Shaping a nanobody against ImmR

A glutamate sits on a helix of the HTH-type transcriptional regulator ImmR from Anaerotignum, offering a negative charge right beside an oily methionine. A nanobody aimed at this site has both kinds of chemistry to satisfy. All structures and binding effects described here come from a prediction model, and none from a lab experiment.

The target: MLFGEKIAKARKEKGLTQEQLAEMIGVAKSTLTGYEKGNREPDLLKIKKLISILDINPDYLFETERYKEQPNTQPTFSPDTLAVAAEYEAADSRTRNKVRCILDMELVPEQQVPRKQTS

The starting nanobody: QVQLVETGGGLVQAGGSLRLSCVASGGTDGINFMGWFRQAPGKERDFVAGIFLNGDTTYYQDSVKGRFTISRDNAKNTVYLQMNSLKPEDTAVYYCKAYAQPPSSRDQTEDVWGRGTLVTVSS

Predicted complex (target, then binder):
Amino acid sequence: MLFGEKIAKARKEKGLTQEQLAEMIGVAKSTLTGYEKGNREPDLLKIKKLISILDINPDYLFETERYKEQPNTQPTFSPDTLAVAAEYEAADSRTRNKVRCILDMELVPEQQVPRKQTS
Amino acid sequence: QVQLVETGGGLVQAGGSLRLSCVASGGTDGINFMGWFRQAPGKERDFVAGIFLNGDTTYYQDSVKGRFTISRDNAKNTVYLQMNSLKPEDTAVYYCKAYAQPPSSRDQTEDVWGRGTLVTVSS
């Protein structure tokens, strides 16, 4: 869906006419019609007003979701769990394998030392 | 026919507060949005704040955000504008406007303006 079509859809969902919305953002009706048809591009100030009035998600409007794989939604760990995880990350492979054994996990071969994981 | 009456305007010192009221009367069915506009001397009428009457979603001009609060009382068909931390730049005639819901079968809106109330902020 094009930028202008997203604006028109959001305006209709809010129950506003083009004239009403144009008045709220301080433009002529014909200017708003141009925004919705794609014949004109609103400036940044007009875009901010449109987003605010129409309650549009900016990522939806601009299609800026290229980083949807932001930090994974991770479980919230307790402070104790985080502390244990930090000690495990700092430990050598031998100590890690003792912990893995206690937890009934597969042992791992020795890798680069934990200092790669302190950053 | 809808009529709007604004009250609460007046003279106030900078930093002060005022509360405007807009009472809607008559056939108020079909109104989905009420808002405040203002017109400073020699300037065009500008949107200030508005509220959708279904769901209470509110909107503010950037220059008043955090200082002005719009609210409503559906039982009285009344919309309020609480204006705090007033500045001389806020001096204007304040108008209430009711927006008719776009008709599915009609060509025209029945939007209504109030008569306005003067707010003067002295430095």

Residues are numbered sequentially along each chain, without an antibody numbering scheme. That glutamate is the target's Glu23, and at the start the nanobody's Lys97 forms a salt bridge with it while Tyr99 adds a hydrogen bond. The nanobody's Phe33 and Phe47 cover the target's Met24. Each mutant is compared with the reference, the best design so far, and every swap is in the nanobody.

The first mutant combines Asn32 to Asp, Phe52 to Lys and Thr109 to Tyr, and comes out behind in the prediction. Asn32 in CDR1 had hydrogen-bonded to the backbone of the target's Gly15, Phe52 in CDR2 had rested on its Lys14 and Leu16, and Thr109 in CDR3 had only grazed the surface. The mutant cannot be placed reliably, so the cause is unclear.

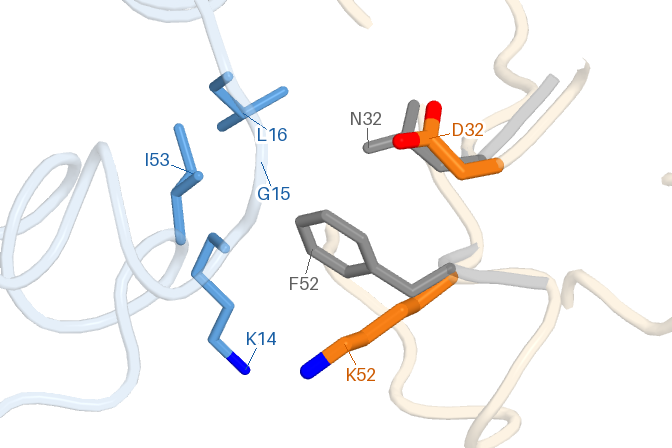
Phe52 to Lys and Asn32 to Asp, overlaid on the earlier pose near Lys14, Gly15, Leu16 and Ile53, with old side chains gray, new ones orange and target residues blue. Dashes in these pictures mark polar contacts in a single prediction; only those that persist from model to model count as bonds in the text.

Leu53 to Trp with Ala100 to Gly is predicted to strengthen binding greatly. Position 53 in CDR2 makes no lasting contact either way, and Gly100 in CDR3 keeps alanine's backbone hydrogen bond to the target's Gln20. The gains lie elsewhere: Phe47 reaches the target's Ile53, and Thr57 hydrogen-bonds to its Lys14. The loops may settle differently, though neither swap can be credited alone. This becomes the reference.

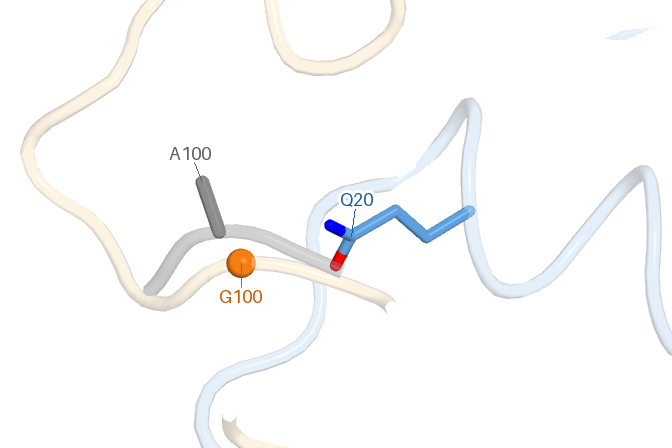
Ala100 to Gly beside the target's Gln20.

For Tyr99 to Trp, the predicted effect is strongly negative. This CDR3 tyrosine lay against the target's Gln20 and Met24 while hydrogen-bonding to Glu23, and with tryptophan no dependable pose emerges. The larger ring may not fit among these particular neighbors.

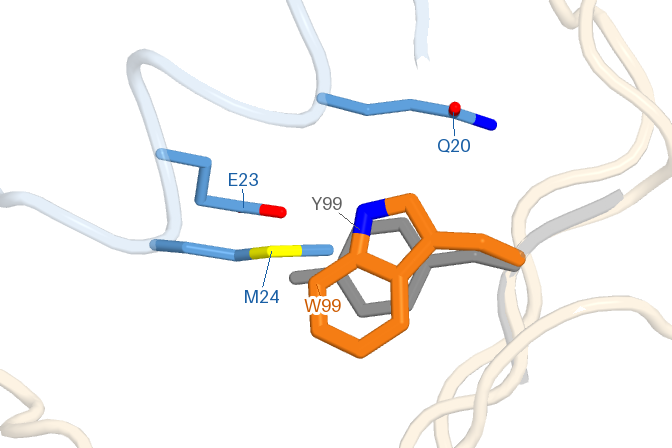
Tyr99 to Trp, overlaid on the earlier pose with the target's Gln20, Glu23 and Met24.

Gln108 to Glu, also in CDR3, is predicted to be very harmful. The glutamine had no regular partner on the target, yet the mutant's placement becomes uncertain. Repulsion from the target's nearby Glu19 is possible, but no contact establishes it.

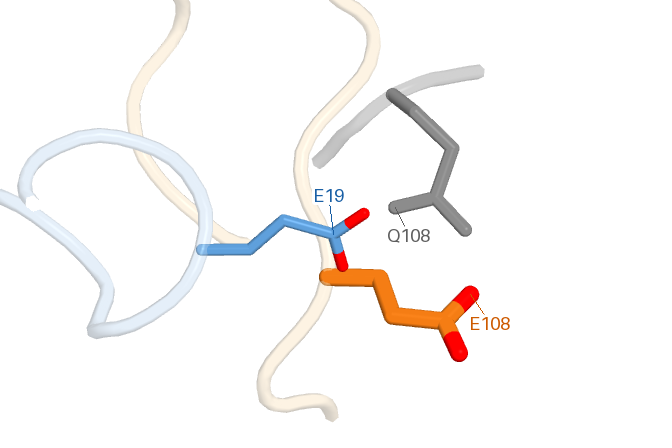
Gln108 to Glu, overlaid on the earlier pose near the target's Glu19.

Phe33 to Leu, Phe52 to Lys and Tyr99 to Trp together come out ahead in the prediction. The nanobody shifts on the target. Position 33 in CDR1 moves from the target's Met24 to its Gln20, Lys52 lies against Gly15 and hydrogen-bonds to its backbone, and Trp99 keeps the bond to Glu23 while leaving Met24. Asn32 releases the target's backbone at Lys14 and Gly15. Thr57 trades its hydrogen bond to Lys14 for packing, and Thr58 and Tyr59 form new bonds to that residue.

Trp99 fared badly alone, so its effect depends on its company; perhaps the smaller Leu33 makes room for it. All three swaps enter the reference.

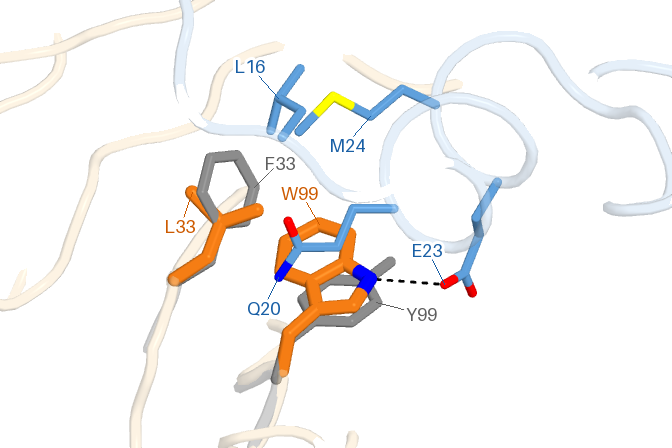
Tyr99 to Trp and Phe33 to Leu, with the old binder overlaid on the new pose by the target's Leu16, Gln20, Glu23 and Met24.

Asn32 to Gly, Lys97 to Leu and Gln108 to Phe are predicted to weaken binding sharply. Asn32 had been hydrogen-bonding to the target's Gln20 and Lys97 in CDR3 pairing with Glu23, while Gln108 stood clear. No trustworthy pose results. Leucine cannot balance a carboxylate, which makes the missing salt bridge a plausible, though unisolated, cause.

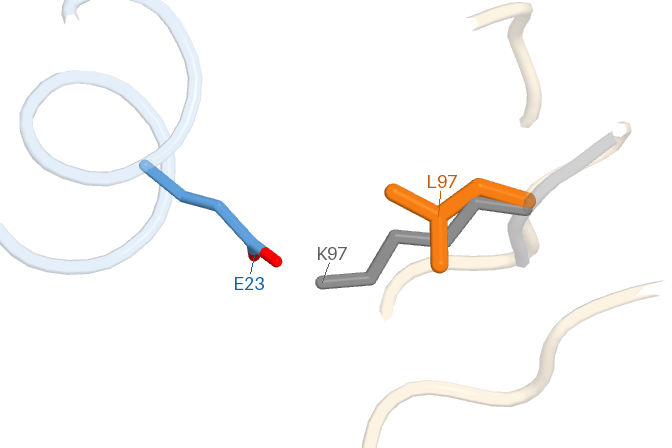
Lys97 to Leu, overlaid on the earlier pose at the target's Glu23.

With Thr57 to Ser, Tyr59 to Ser and Asp111 to Leu, the predicted effect is negative. Tyr59 in CDR2 had spanned the target's Lys14, Leu16, Met24 and Ile53 and bonded to the Lys14 backbone. Ser59 reaches only Ile53, touching it and bonding to its backbone. Ser57 replaces packing with a bond to the Lys14 backbone, and Leu111 removes a negative CDR3 charge near Glu23 without finding a partner. Other contacts come and go, but the uncovered hydrophobic patch probably outweighs any relief from repulsion.

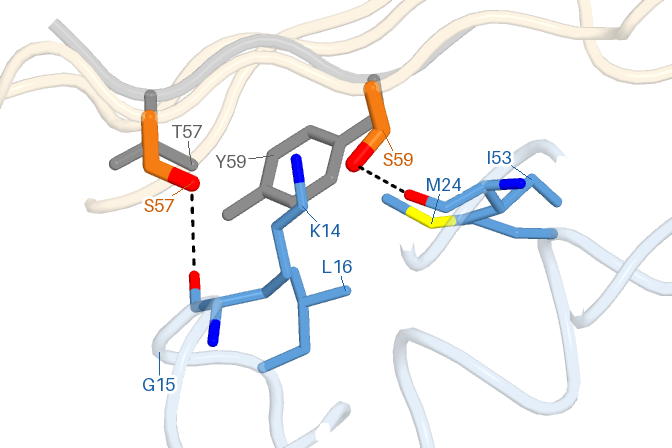
Tyr59 to Ser and Thr57 to Ser with the target's Lys14, Gly15, Leu16, Met24 and Ile53.

Asn32 to Ser, Lys52 to Asn and Tyr59 to Trp are, as a set, predicted to be harmless, with no real gain. Ser32 merely brushes the target's Gln20, and Asn52 loses hold of Gly15. Trp59, however, reproduces tyrosine's packing and its bond to the Lys14 backbone, and Trp99 picks up Met24. Another large ring with a hydrogen-bond donor seems able to do the job at 59. The reference stays.

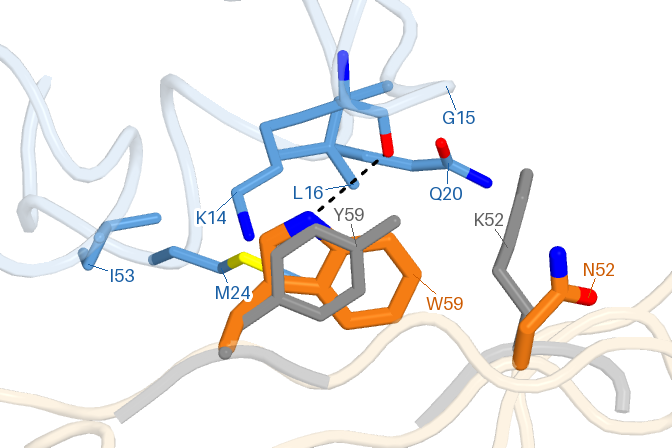
Tyr59 to Trp and Lys52 to Asn with the target's Lys14, Gly15, Leu16, Gln20, Met24 and Ile53.

The mutant carrying Thr57 to Glu and Tyr59 to Glu comes out far behind in the prediction. Both original residues leaned on the target's Lys14, and with glutamates no convincing complex forms. An acid might seem a natural partner for lysine, but at 59 it would face Leu16, Met24 and Ile53, where burying a charge is likely costly.

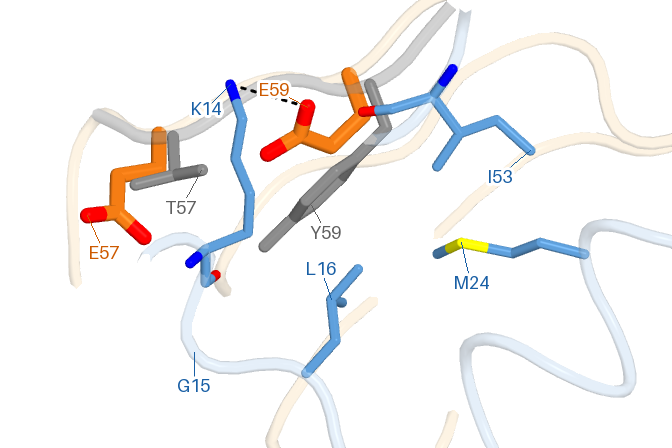
Tyr59 to Glu and Thr57 to Glu with the target's Lys14, Gly15, Leu16, Met24 and Ile53.

Thr109 to Tyr, this time alone, is predicted to be helpful. Neither side chain holds a steady contact with the target. Elsewhere, Asp62 loses a salt bridge to the target's Lys48 and Trp99 no longer rests on Gln20, so the contacts do not explain the gain. Tyr109 is carried into the reference.

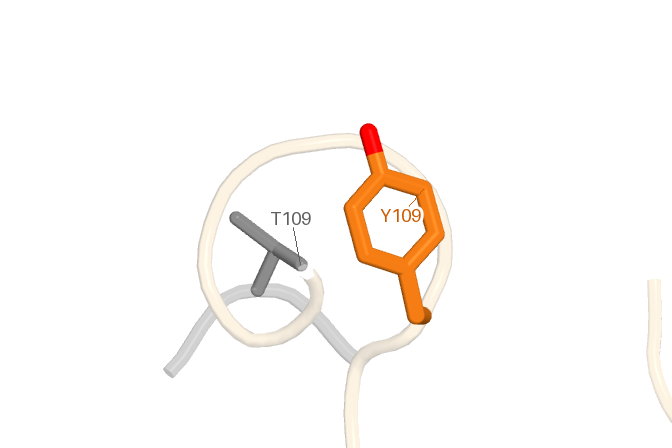
Thr109 to Tyr, with the old binder overlaid on the new pose and no target residue close enough to draw.

Thr58 to Ser in CDR2 is predicted to weaken binding severely. Only a methyl group is removed, yet the backbone hydrogen bond from 58 to the target's Lys14 disappears. Thr57 slips off Lys14 too, and Tyr59 leaves Met24 and Ile53. Threonine's branched side chain may hold this stretch in an extended shape that positions its neighbors.

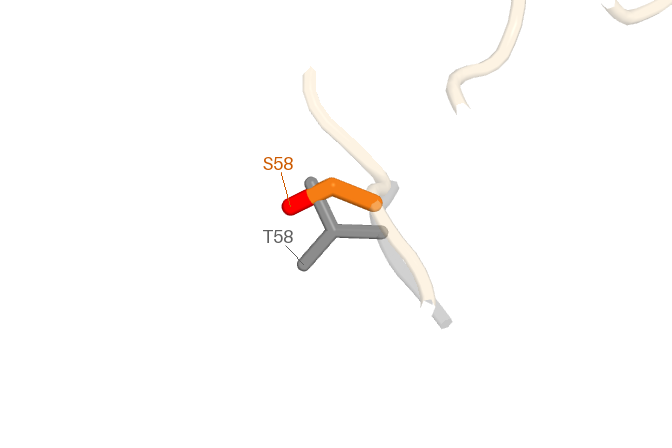
Thr58 to Ser, with no target residue close enough to draw.

Asn32 to His, Tyr59 to Phe and Trp99 to Lys have a strongly negative predicted effect. The original side chains hydrogen-bonded to the target's Gln20, Lys14 backbone and Glu23, respectively, and the mutant has no reliable placement. Phenylalanine keeps a ring but lacks the donor hydroxyl. That may matter, though the other swaps could equally be responsible.

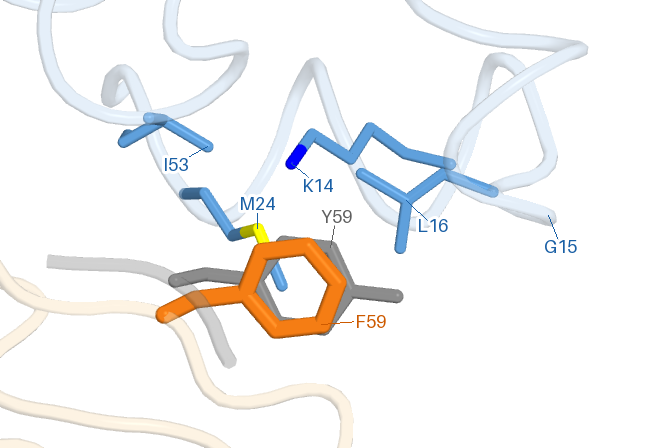
Tyr59 to Phe with the target's Lys14, Gly15, Leu16, Met24 and Ile53.

Pairing Lys97 to Asn with Trp99 to Leu is predicted to be very harmful. These positions supplied the salt bridge and hydrogen bond to the target's Glu23, and the new pose is too uncertain to read. With asparagine uncharged and leucine's side chain unable to donate a bond, the glutamate probably goes unsatisfied.

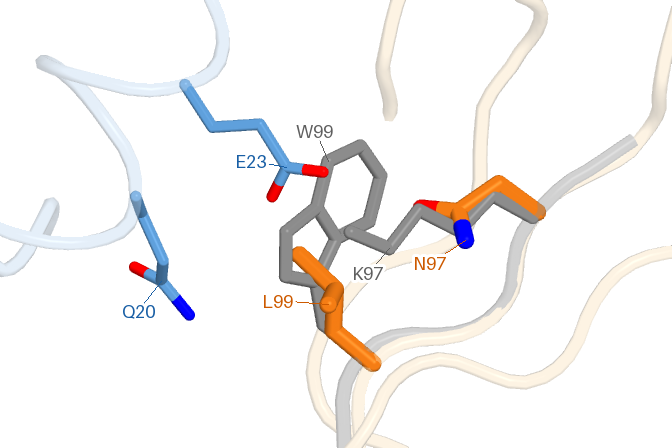
Trp99 to Leu and Lys97 to Asn, overlaid on the earlier pose with the target's Gln20 and Glu23.

Tyr59 to Asn comes out well behind in the prediction. Like serine before it, asparagine touches the target's Ile53 and bonds to its backbone, abandoning Lys14, Leu16 and Met24. Lys52 also stops lying against Gly15. As a lone swap, this is the clearest sign that a small polar group cannot replace the ring.

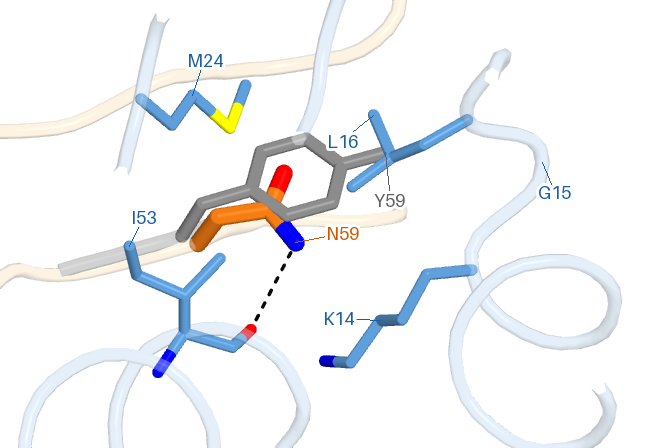
Tyr59 to Asn with the target's Lys14, Gly15, Leu16, Met24 and Ile53.

Asn32 to Asp, Gly100 to Leu and Arg106 to Ser are predicted to weaken binding considerably. Asp32 keeps the hydrogen bond to the target's Gln20, and the two CDR3 positions have no lasting contact before or after. Asp46 even gains a salt bridge to the target's Lys49. The contacts leave the loss unexplained, although the added negative charge or a stiffer loop could contribute.

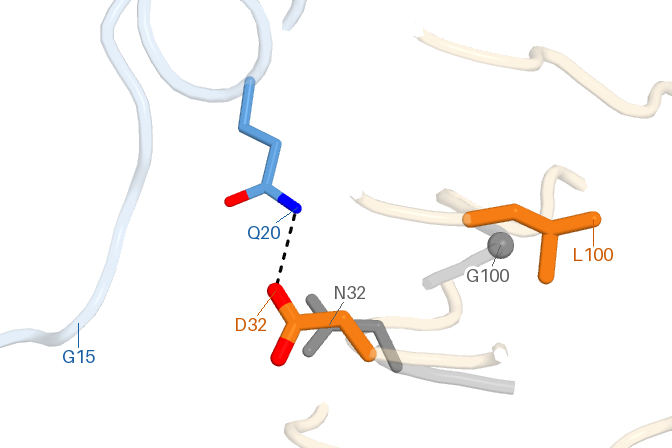
Asn32 to Asp and Gly100 to Leu near the target's Gly15 and Gln20.

The best design is therefore the reference that gained Tyr109, which also carries Leu33, Lys52, Trp53, Trp99 and Gly100. It comes out far ahead of the start in the prediction, with a confidently modelled interface.

Its sequence: QVQLVETGGGLVQAGGSLRLSCVASGGTDGINLMGWFRQAPGKERDFVAGIKWNGDTTYYQDSVKGRFTISRDNAKNTVYLQMNSLKPEDTAVYYCKAWGQPPSSRDQYEDVWGRGTLVTVSS

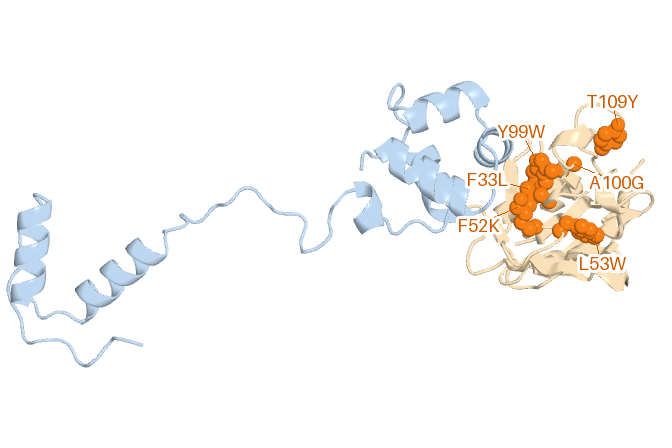
The final complex, with the target pale blue, the binder pale orange and side chains that differ from the start shown as orange spheres.

The predictions favor a binder that answers the target's Glu23 with a positive charge at 97 and an aromatic hydrogen-bond donor at 99, where tryptophan suits only alongside the swaps at 33 and 52. They also favor a large ring with a donor at 59, tyrosine or tryptophan, covering the target's Leu16, Met24 and Ile53 and bonding to its Lys14 backbone, with threonine beside it at 58. The framework completes the modelled interface: Phe37 meets the target's Glu23, Phe47 its Met24 and Ile53, and Tyr60, Asp62 and Lys65 its Ser52, with Lys65 also pairing with Asp55.

They disfavor small or acidic side chains at 59, serine at 58, glutamate at 108, and mutants that strip Glu23 of its partners. Positions away from the target deserve care too, since Tyr109 helps in the prediction without a steady contact of its own.